Biochemist: The target is sporulation protein YabP from Bacillota: MNDDLANLGQNIILEDRSKLSISGVEQVDNFNENTISLGTVRGGITIKGEDLNISKLNLEDGNVIIDGTINSITYINKEATGGKGGGFLGKMFK

The starting antibody Fv, with its heavy chain (HC) and light chain (LC) each numbered sequentially, is: VH: DVQLQESGPSLVKPSQTLSLTCSVTGDSITSGAWSWIRKFPGNRLEYMGYVLSDGQGDYNPSLKSRISITRDTSKNQYYLDLNSVTTEDTATYYCANNGLRYWGQGTLVTVSA VL: DIVLTQSPATLSVTPGNSVSLSCRASQSIENLLHWYQQKSHESPRLLIKAASTLMSGIPSRFSGSGSGTDFTLSINSVETEDFGMYFCQQNLQNIKTFGGGTKLEIK

Predicted structure:
Amino acid sequence: MNDDLANLGQNIILEDRSKLSISGVEQVDNFNENTISLGTVRGGITIKGEDLNISKLNLEDGNVIIDGTINSITYINKEATGGKGGGFLGKMFK
Amino acid sequence: DVQLQESGPSLVKPSQTLSLTCSVTGDSITSGAWSWIRKFPGNRLEYMGYVLSDGQGDYNPSLKSRISITRDTSKNQYYLDLNSVTTEDTATYYCANNGLRYWGQGTLVTVSA
Amino acid sequence: DIVLTQSPATLSVTPGNSVSLSCRASQSIENLLHWYQQKSHESPRLLIKAASTLMSGIPSRFSGSGSGTDFTLSINSVETEDFGMYFCQQNLQNIKTFGGGTKLEIK
């Protein structure tokens, strides 16, 4: 079965500011109730919010579902330091 | 809601590998991260590490050369392997979900000759 | 490493009195501090998440406060069932750390 969202590259779907679905996820870097940081095929993504939880991570599809109150979703340019997790926000002293 | 239960040996000899299983019911281990914690004699708690459903995870730096946490999503189980144990690894071992809201009952593992 | 220092190590209290338990972090952990109770032969029980959020099923005599580095667990009108160990835990980093605990004794 074709997934039309997967055929369009990375997808981010936010329902009611409380359920966030992201495709193309390669890595989960930091995760707590306030901040979730992801490495993705389109660069780093930082999610800020309250009572955040990763409710599903699908290894085959690279899909992540995040529950909680979503305050912001921010892409971070991964090329500034030559890779994921090596950027300004990921490693203050590296 | 979520129930976790540790299983494995209660006695391990020094230099061997301590291997434990956590069985999870009431939730899929594709949900969040899954942790191991231990409590030493004297009431000191140590977070050992976690695993995600895709096998990613991280470990306490104090254990990083000796620890492995793995999972089997088809069995809804995850595992602890701690290599080269000494008597200092005697502790009660707990499995828990990432938020550390739900804990297993704990299992005492004694390391002695 | 984020070190959590709990004080006092032991606290003896007459039932009906109120107490406060302290947890100090070596660096700011925002509001990401959890409080646990552990009674003899039981697993830790989450009381408070995110410094001040009381978990469902926990009596309202428990409350938490603080942010940054200084955190307090308060028990208003201690009951005999409150006897046991209390631990704080930082949830800022993926690798968690716990305080050394405070033993609450009923006298």

Structural biologist: Every structure and outcome here comes from a computational prediction, with nothing measured in a lab.

Biochemist: Does HC S53N/LC N31R improve predicted binding?

Structural biologist: No, it makes it far worse. In CDR-H2, N53 keeps serine's hydrogen bond to the target L57 backbone. In CDR-L1, R31 loses asparagine's bond to target N34, as does neighboring LC E30. Arginine may be too long there, though either change could be responsible.

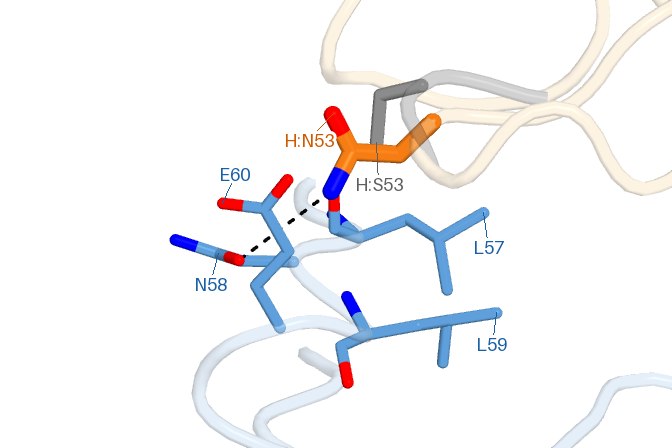
HC S53N near target L57–E60, with the old side chain gray, the new one orange and target residues blue. Only one of the repeated predictions is pictured each time, with dashes for its possible hydrogen bonds; the description keeps to bonds found in a majority of the models.

Biochemist: Which way does predicted affinity move with HC G55R?

Structural biologist: Upward, making this the template. The CDR-H2 glycine made no steady contact, whereas arginine hydrogen-bonds to the target L59 backbone. Its reach probably outweighs HC S53 losing its bond to target L57 and HC D54 nearing the like-charged target E60.

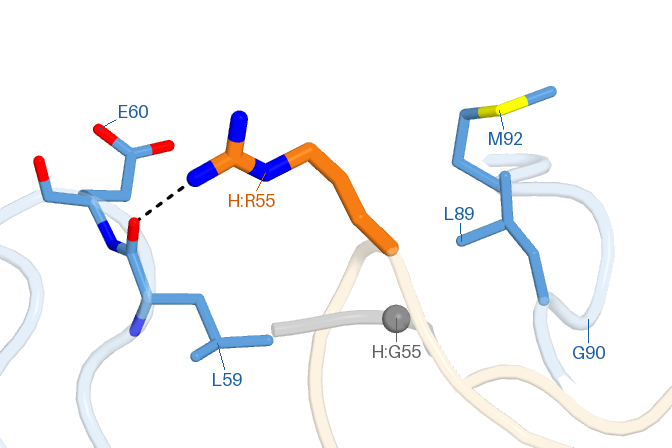
HC G55R near target L59 and E60, with the old binder overlaid on the new pose.

Biochemist: How would you classify the effect of HC G57P/LC L32R?

Structural biologist: Predicted binding is greatly decreased. Position 57 in CDR-H2 makes no steady contact either way. In CDR-L1, leucine lay against target N32, E33 and N34, while arginine hydrogen-bonds to target N32 and T35. The pose shifts and CDR-H1 loses bonds to the target backbone, perhaps because leucine helped seat the antibody.

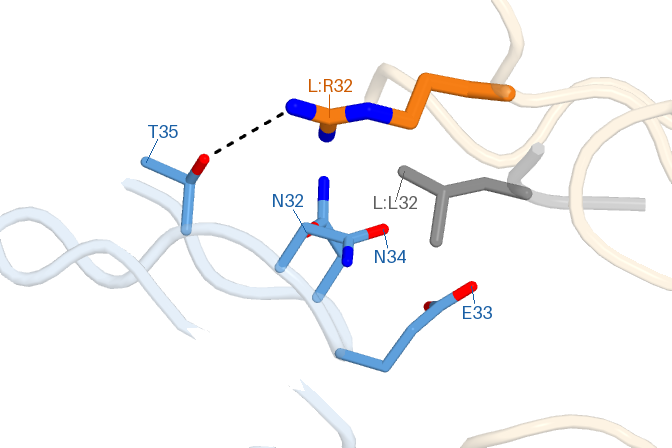
LC L32R beside target N32–T35.

Biochemist: Is HC S31L predicted to bind more tightly than the template?

Structural biologist: No, more weakly. This CDR-H1 serine hydrogen-bonded to the target S55 backbone, which leucine's side chain cannot do. HC T30 also loses its backbone bond to target L57, suggesting that a bulky hydrophobe unsettles the loop.

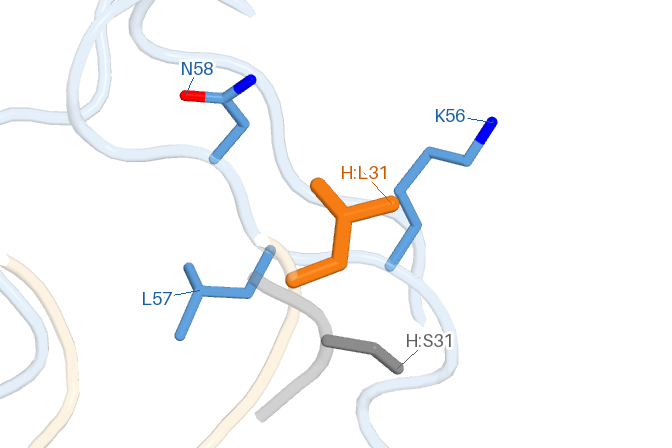
HC S31L near target K56–N58, with the old binder overlaid on the new pose.

Biochemist: Does HC G32K/LC L32S impair predicted binding?

Structural biologist: Yes, severely. The CDR-H1 glycine shared a backbone hydrogen bond with target I54. Lysine only grazes that strand, and HC T30 and S31 lose their bonds too, so a side chain may obstruct close approach. LC S32 trades leucine's broad packing for a bond to target N34.

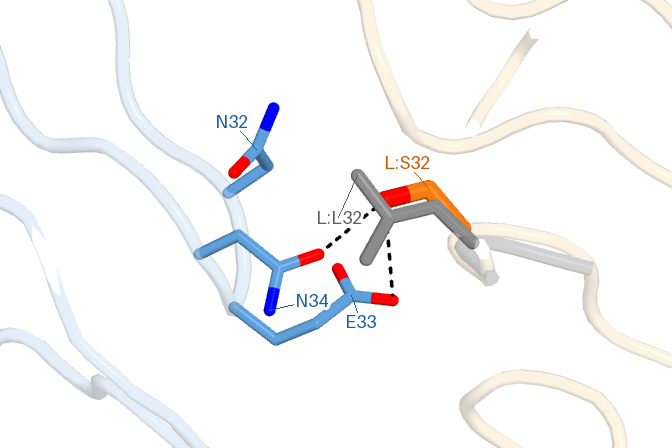
LC L32S beside target N32–N34.

Biochemist: Does HC S31K/HC L52K/LC L32M improve binding in the model?

Structural biologist: No, it is far worse, and the antibody cannot be placed reliably, so the new contacts are unknown. In the template, CDR-H2's L52 rests against target V28, F31 and L57, plausibly a poor place for a charge. But S31's bond and LC L32's packing are also at stake.

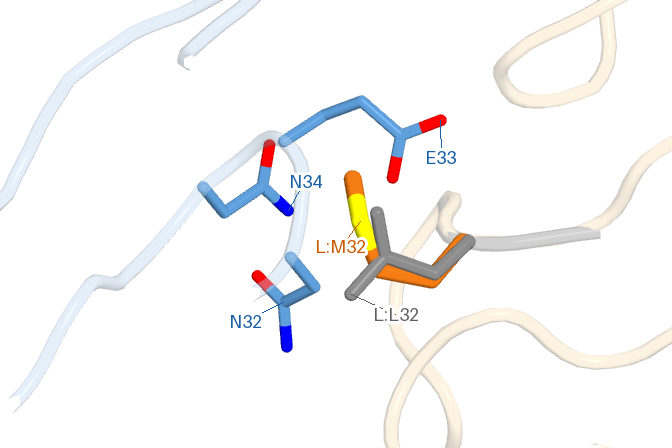
LC L32M near target N32–N34, with the mutant overlaid on the earlier pose.

Biochemist: Where does predicted affinity go with HC G99Q/LC L92Y?

Structural biologist: Upward, and both changes join the template. Q99 in CDR-H3 brushes target N53, where glycine had no steady contact. Y92 in CDR-L3 keeps leucine's backbone bond to target N32, while HC S31 loses its bond to target S55. These contacts do not really explain the gain.

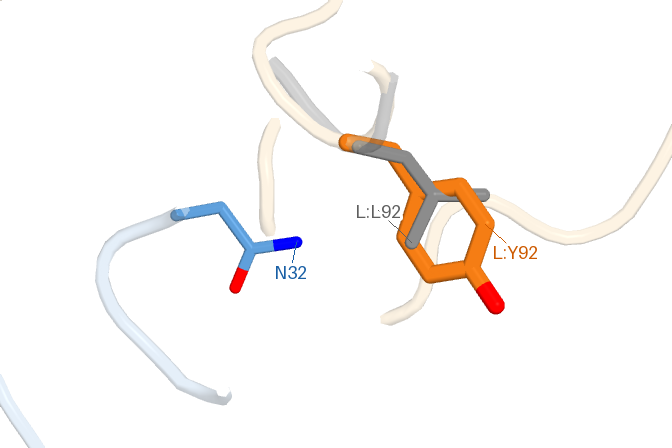
LC L92Y beside target N32.

Biochemist: Is binding increased, decreased or unchanged with HC Y50E/HC R55Y/LC N94I?

Structural biologist: Sharply decreased, by prediction. In CDR-H2, E50 gives up tyrosine's packing against target F31, while Y55 bonds to target E60, which arginine only skimmed. In CDR-L3, I94 touches target N30 but loses asparagine's bonds to the target D29 and F31 backbone. Stripping contacts from F31 probably matters.

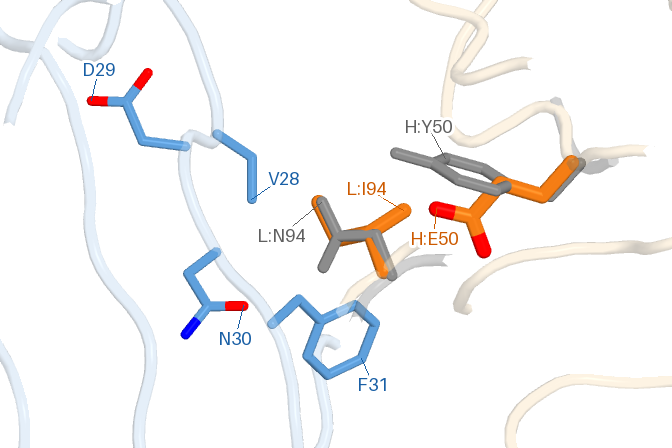
LC N94I and HC Y50E around target V28–F31.

Biochemist: Does the LC N91S/K96R mutant bind more tightly than the template?

Structural biologist: No, predicted binding is essentially unchanged, so the template stays. In CDR-L3, serine preserves asparagine's hydrogen bond to target E33, and arginine, like lysine, hardly reaches target F31. LC H34 loses its bond to E33 at no evident cost.

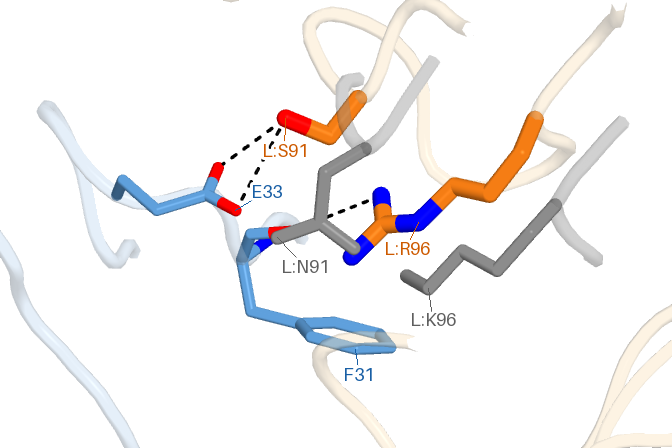
LC N91S and K96R near target F31 and E33.

Biochemist: Does HC Y50L/HC G57P/LC N91S impair predicted binding?

Structural biologist: No, it improves it, and this becomes the template. L50 still packs against target F31, S91 still bonds to target E33, and P57 makes no steady contact. HC L52 moves from target V28 toward F31 and I54, and HC G32 gains a backbone bond to target S55. The smaller leucine may let the hydrophobic surfaces settle together, but no single change can be credited.

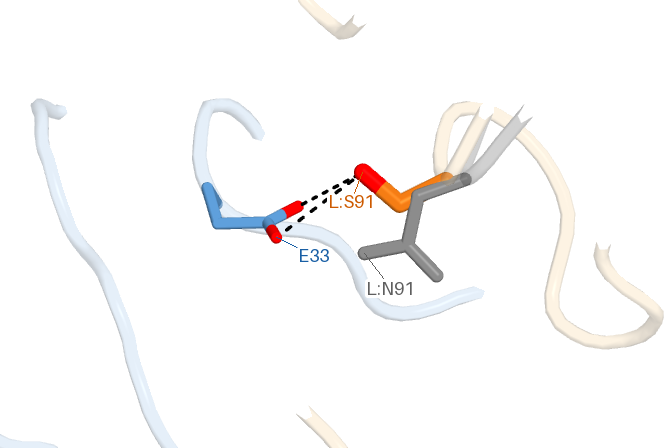
LC N91S beside target E33.

Biochemist: Does LC E30S/N94Y improve predicted binding?

Structural biologist: No, it makes it much worse. S30 in CDR-L1 keeps glutamate's bond to target N34. Y94 still touches target F31 but forfeits asparagine's hydrogen bonds along target D29–F31, and HC R55 loses contacts too. A ring seems a poor substitute for an amide that can pair with exposed backbone.

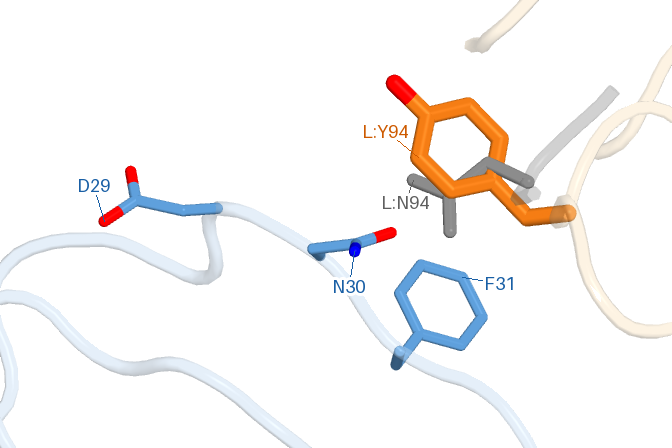
LC N94Y beside target D29–F31.

Biochemist: Which way does modelled affinity move with HC S53K/LC S91G?

Structural biologist: Steeply downward. K53 loses serine's bond to the target L57 backbone, and G91 has no side chain to bond with target E33. Short polar groups probably suit both sites, though their contributions cannot be separated.

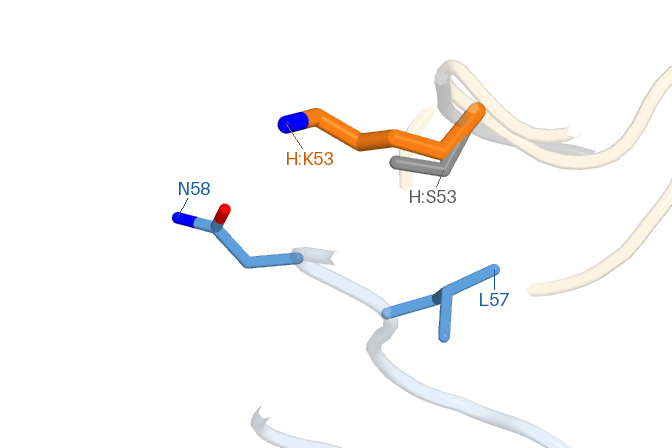
HC S53K near target L57 and N58.

Biochemist: How would you classify HC D54E?

Structural biologist: Predicted binding is about unchanged, and the template keeps aspartate. Either CDR-H2 acid lies against target N58 and L59 and bonds to the backbone of L59 and E60. The loop apparently accommodates the extra length.

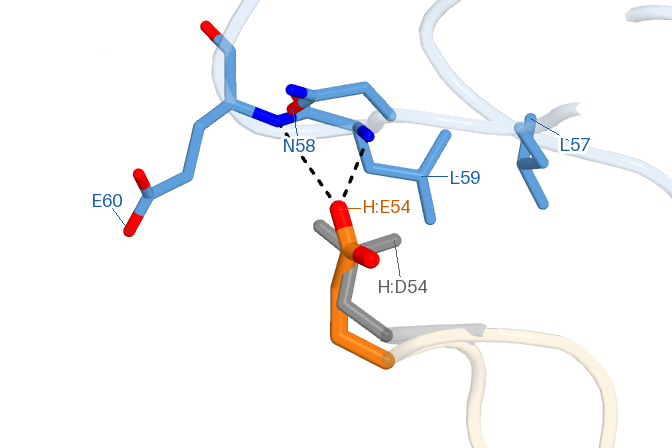
HC D54E beside target L57–E60.

Biochemist: Is HC N98K/LC S91N/LC Q93E expected to bind more tightly than the template?

Structural biologist: No, more weakly. In CDR-H3, K98 gains packing and a hydrogen bond with target F31, which asparagine only brushed, but HC L50 loses its hold on F31. Lysine may be displacing a better partner. N91 keeps the bond to target E33, and position 93 in CDR-L3 stays marginal to target N30.

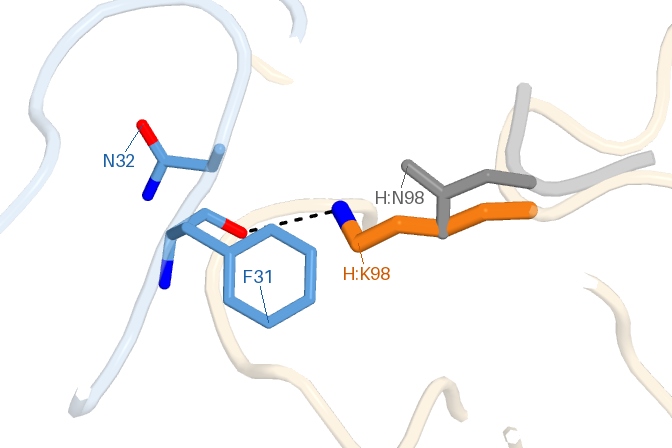
HC N98K beside target F31 and N32.

Biochemist: Does HC R55Y impair predicted binding?

Structural biologist: Yes. In this template, arginine bonds to the backbone of target V28 and D29 and lies against V28, L57 and L59. Tyrosine merely grazes target E60, and HC S53 lets go of target L57. Arginine's flexible stem and hydrogen-bonding tip seem to serve together here.

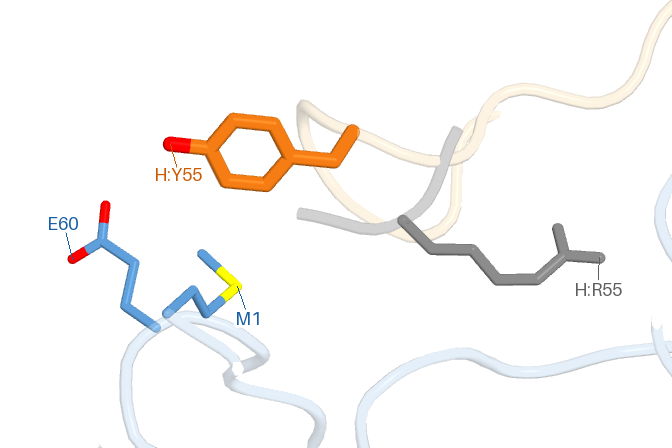
HC R55Y near target M1 and E60, with the old binder overlaid on the new pose.

Biochemist: Does HC G32Y/HC D54L/LC S91R improve predicted binding?

Structural biologist: No, it is far worse. Y32 touches target S55 but loses glycine's backbone bond to it. L54 abandons aspartate's bonds to target L59 and E60, shifting toward E26–V28. R91 forms a salt bridge with target E33, yet that seemingly cannot offset the rearranged heavy-chain loops.

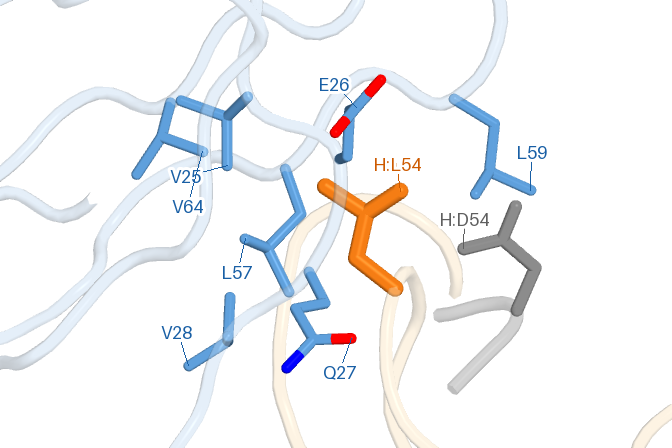
HC D54L near target V25–V28, L57 and L59, with the old binder overlaid on the new pose.

Biochemist: Where does predicted affinity go with HC S31G/R55V?

Structural biologist: Downward. G31 gains a backbone bond to target K56, where serine only skimmed S55, but neighboring HC G32 loses its bond to S55. Valine makes none of arginine's contacts, probably because it is too short.

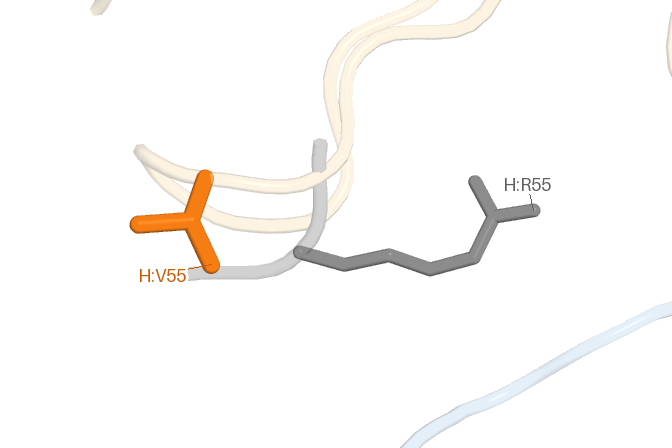
HC R55V, with the old binder overlaid on the new pose and no target residue close enough to draw.

Biochemist: Which design comes out best overall?

Structural biologist: The one carrying HC Y50L/G55R/G57P/G99Q and LC N91S/L92Y. It is predicted to bind far better than the start, with a confidently modelled interface: VH: DVQLQESGPSLVKPSQTLSLTCSVTGDSITSGAWSWIRKFPGNRLEYMGLVLSDRQPDYNPSLKSRISITRDTSKNQYYLDLNSVTTEDTATYYCANNQLRYWGQGTLVTVSA VL: DIVLTQSPATLSVTPGNSVSLSCRASQSIENLLHWYQQKSHESPRLLIKAASTLMSGIPSRFSGSGSGTDFTLSINSVETEDFGMYFCQQSYQNIKTFGGGTKLEIK

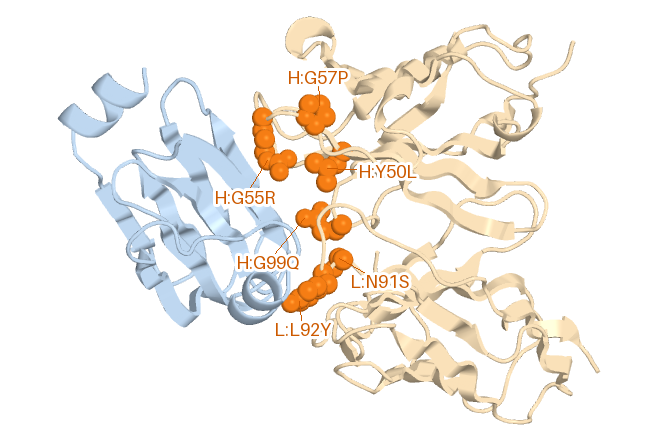
The final complex, with the target pale blue, the binder pale orange and side chains that differ from the start as orange spheres.

Biochemist: What does this target want from a binder?

Structural biologist: The predictions favor hydrophobic packing surrounded by hydrogen bonds to exposed backbone. HC L50 and L52 cover target F31, with L52 extending to I54 and L57. Along target S55–E60, they favor glycine at HC 32, serine at HC 53 and either acid at HC 54. Arginine at HC 55, which reaches across to target V28 and D29, has the clearest support from single changes.

On the light chain, they favor N94 against target D29–F31, serine or asparagine at 91 for target E33, and L32 and N31 at the target's N32–N34 loop. LC K49 supplies a salt bridge to target D51, though it is never varied.

The predictions disfavor leucine at HC 31 and tyrosine at HC 55. With less certainty, because the changes come in groups, they argue against new charges around target F31, bulk at HC 32, and replacing the short polar groups that bond to the target's backbone with long or hydrophobic ones.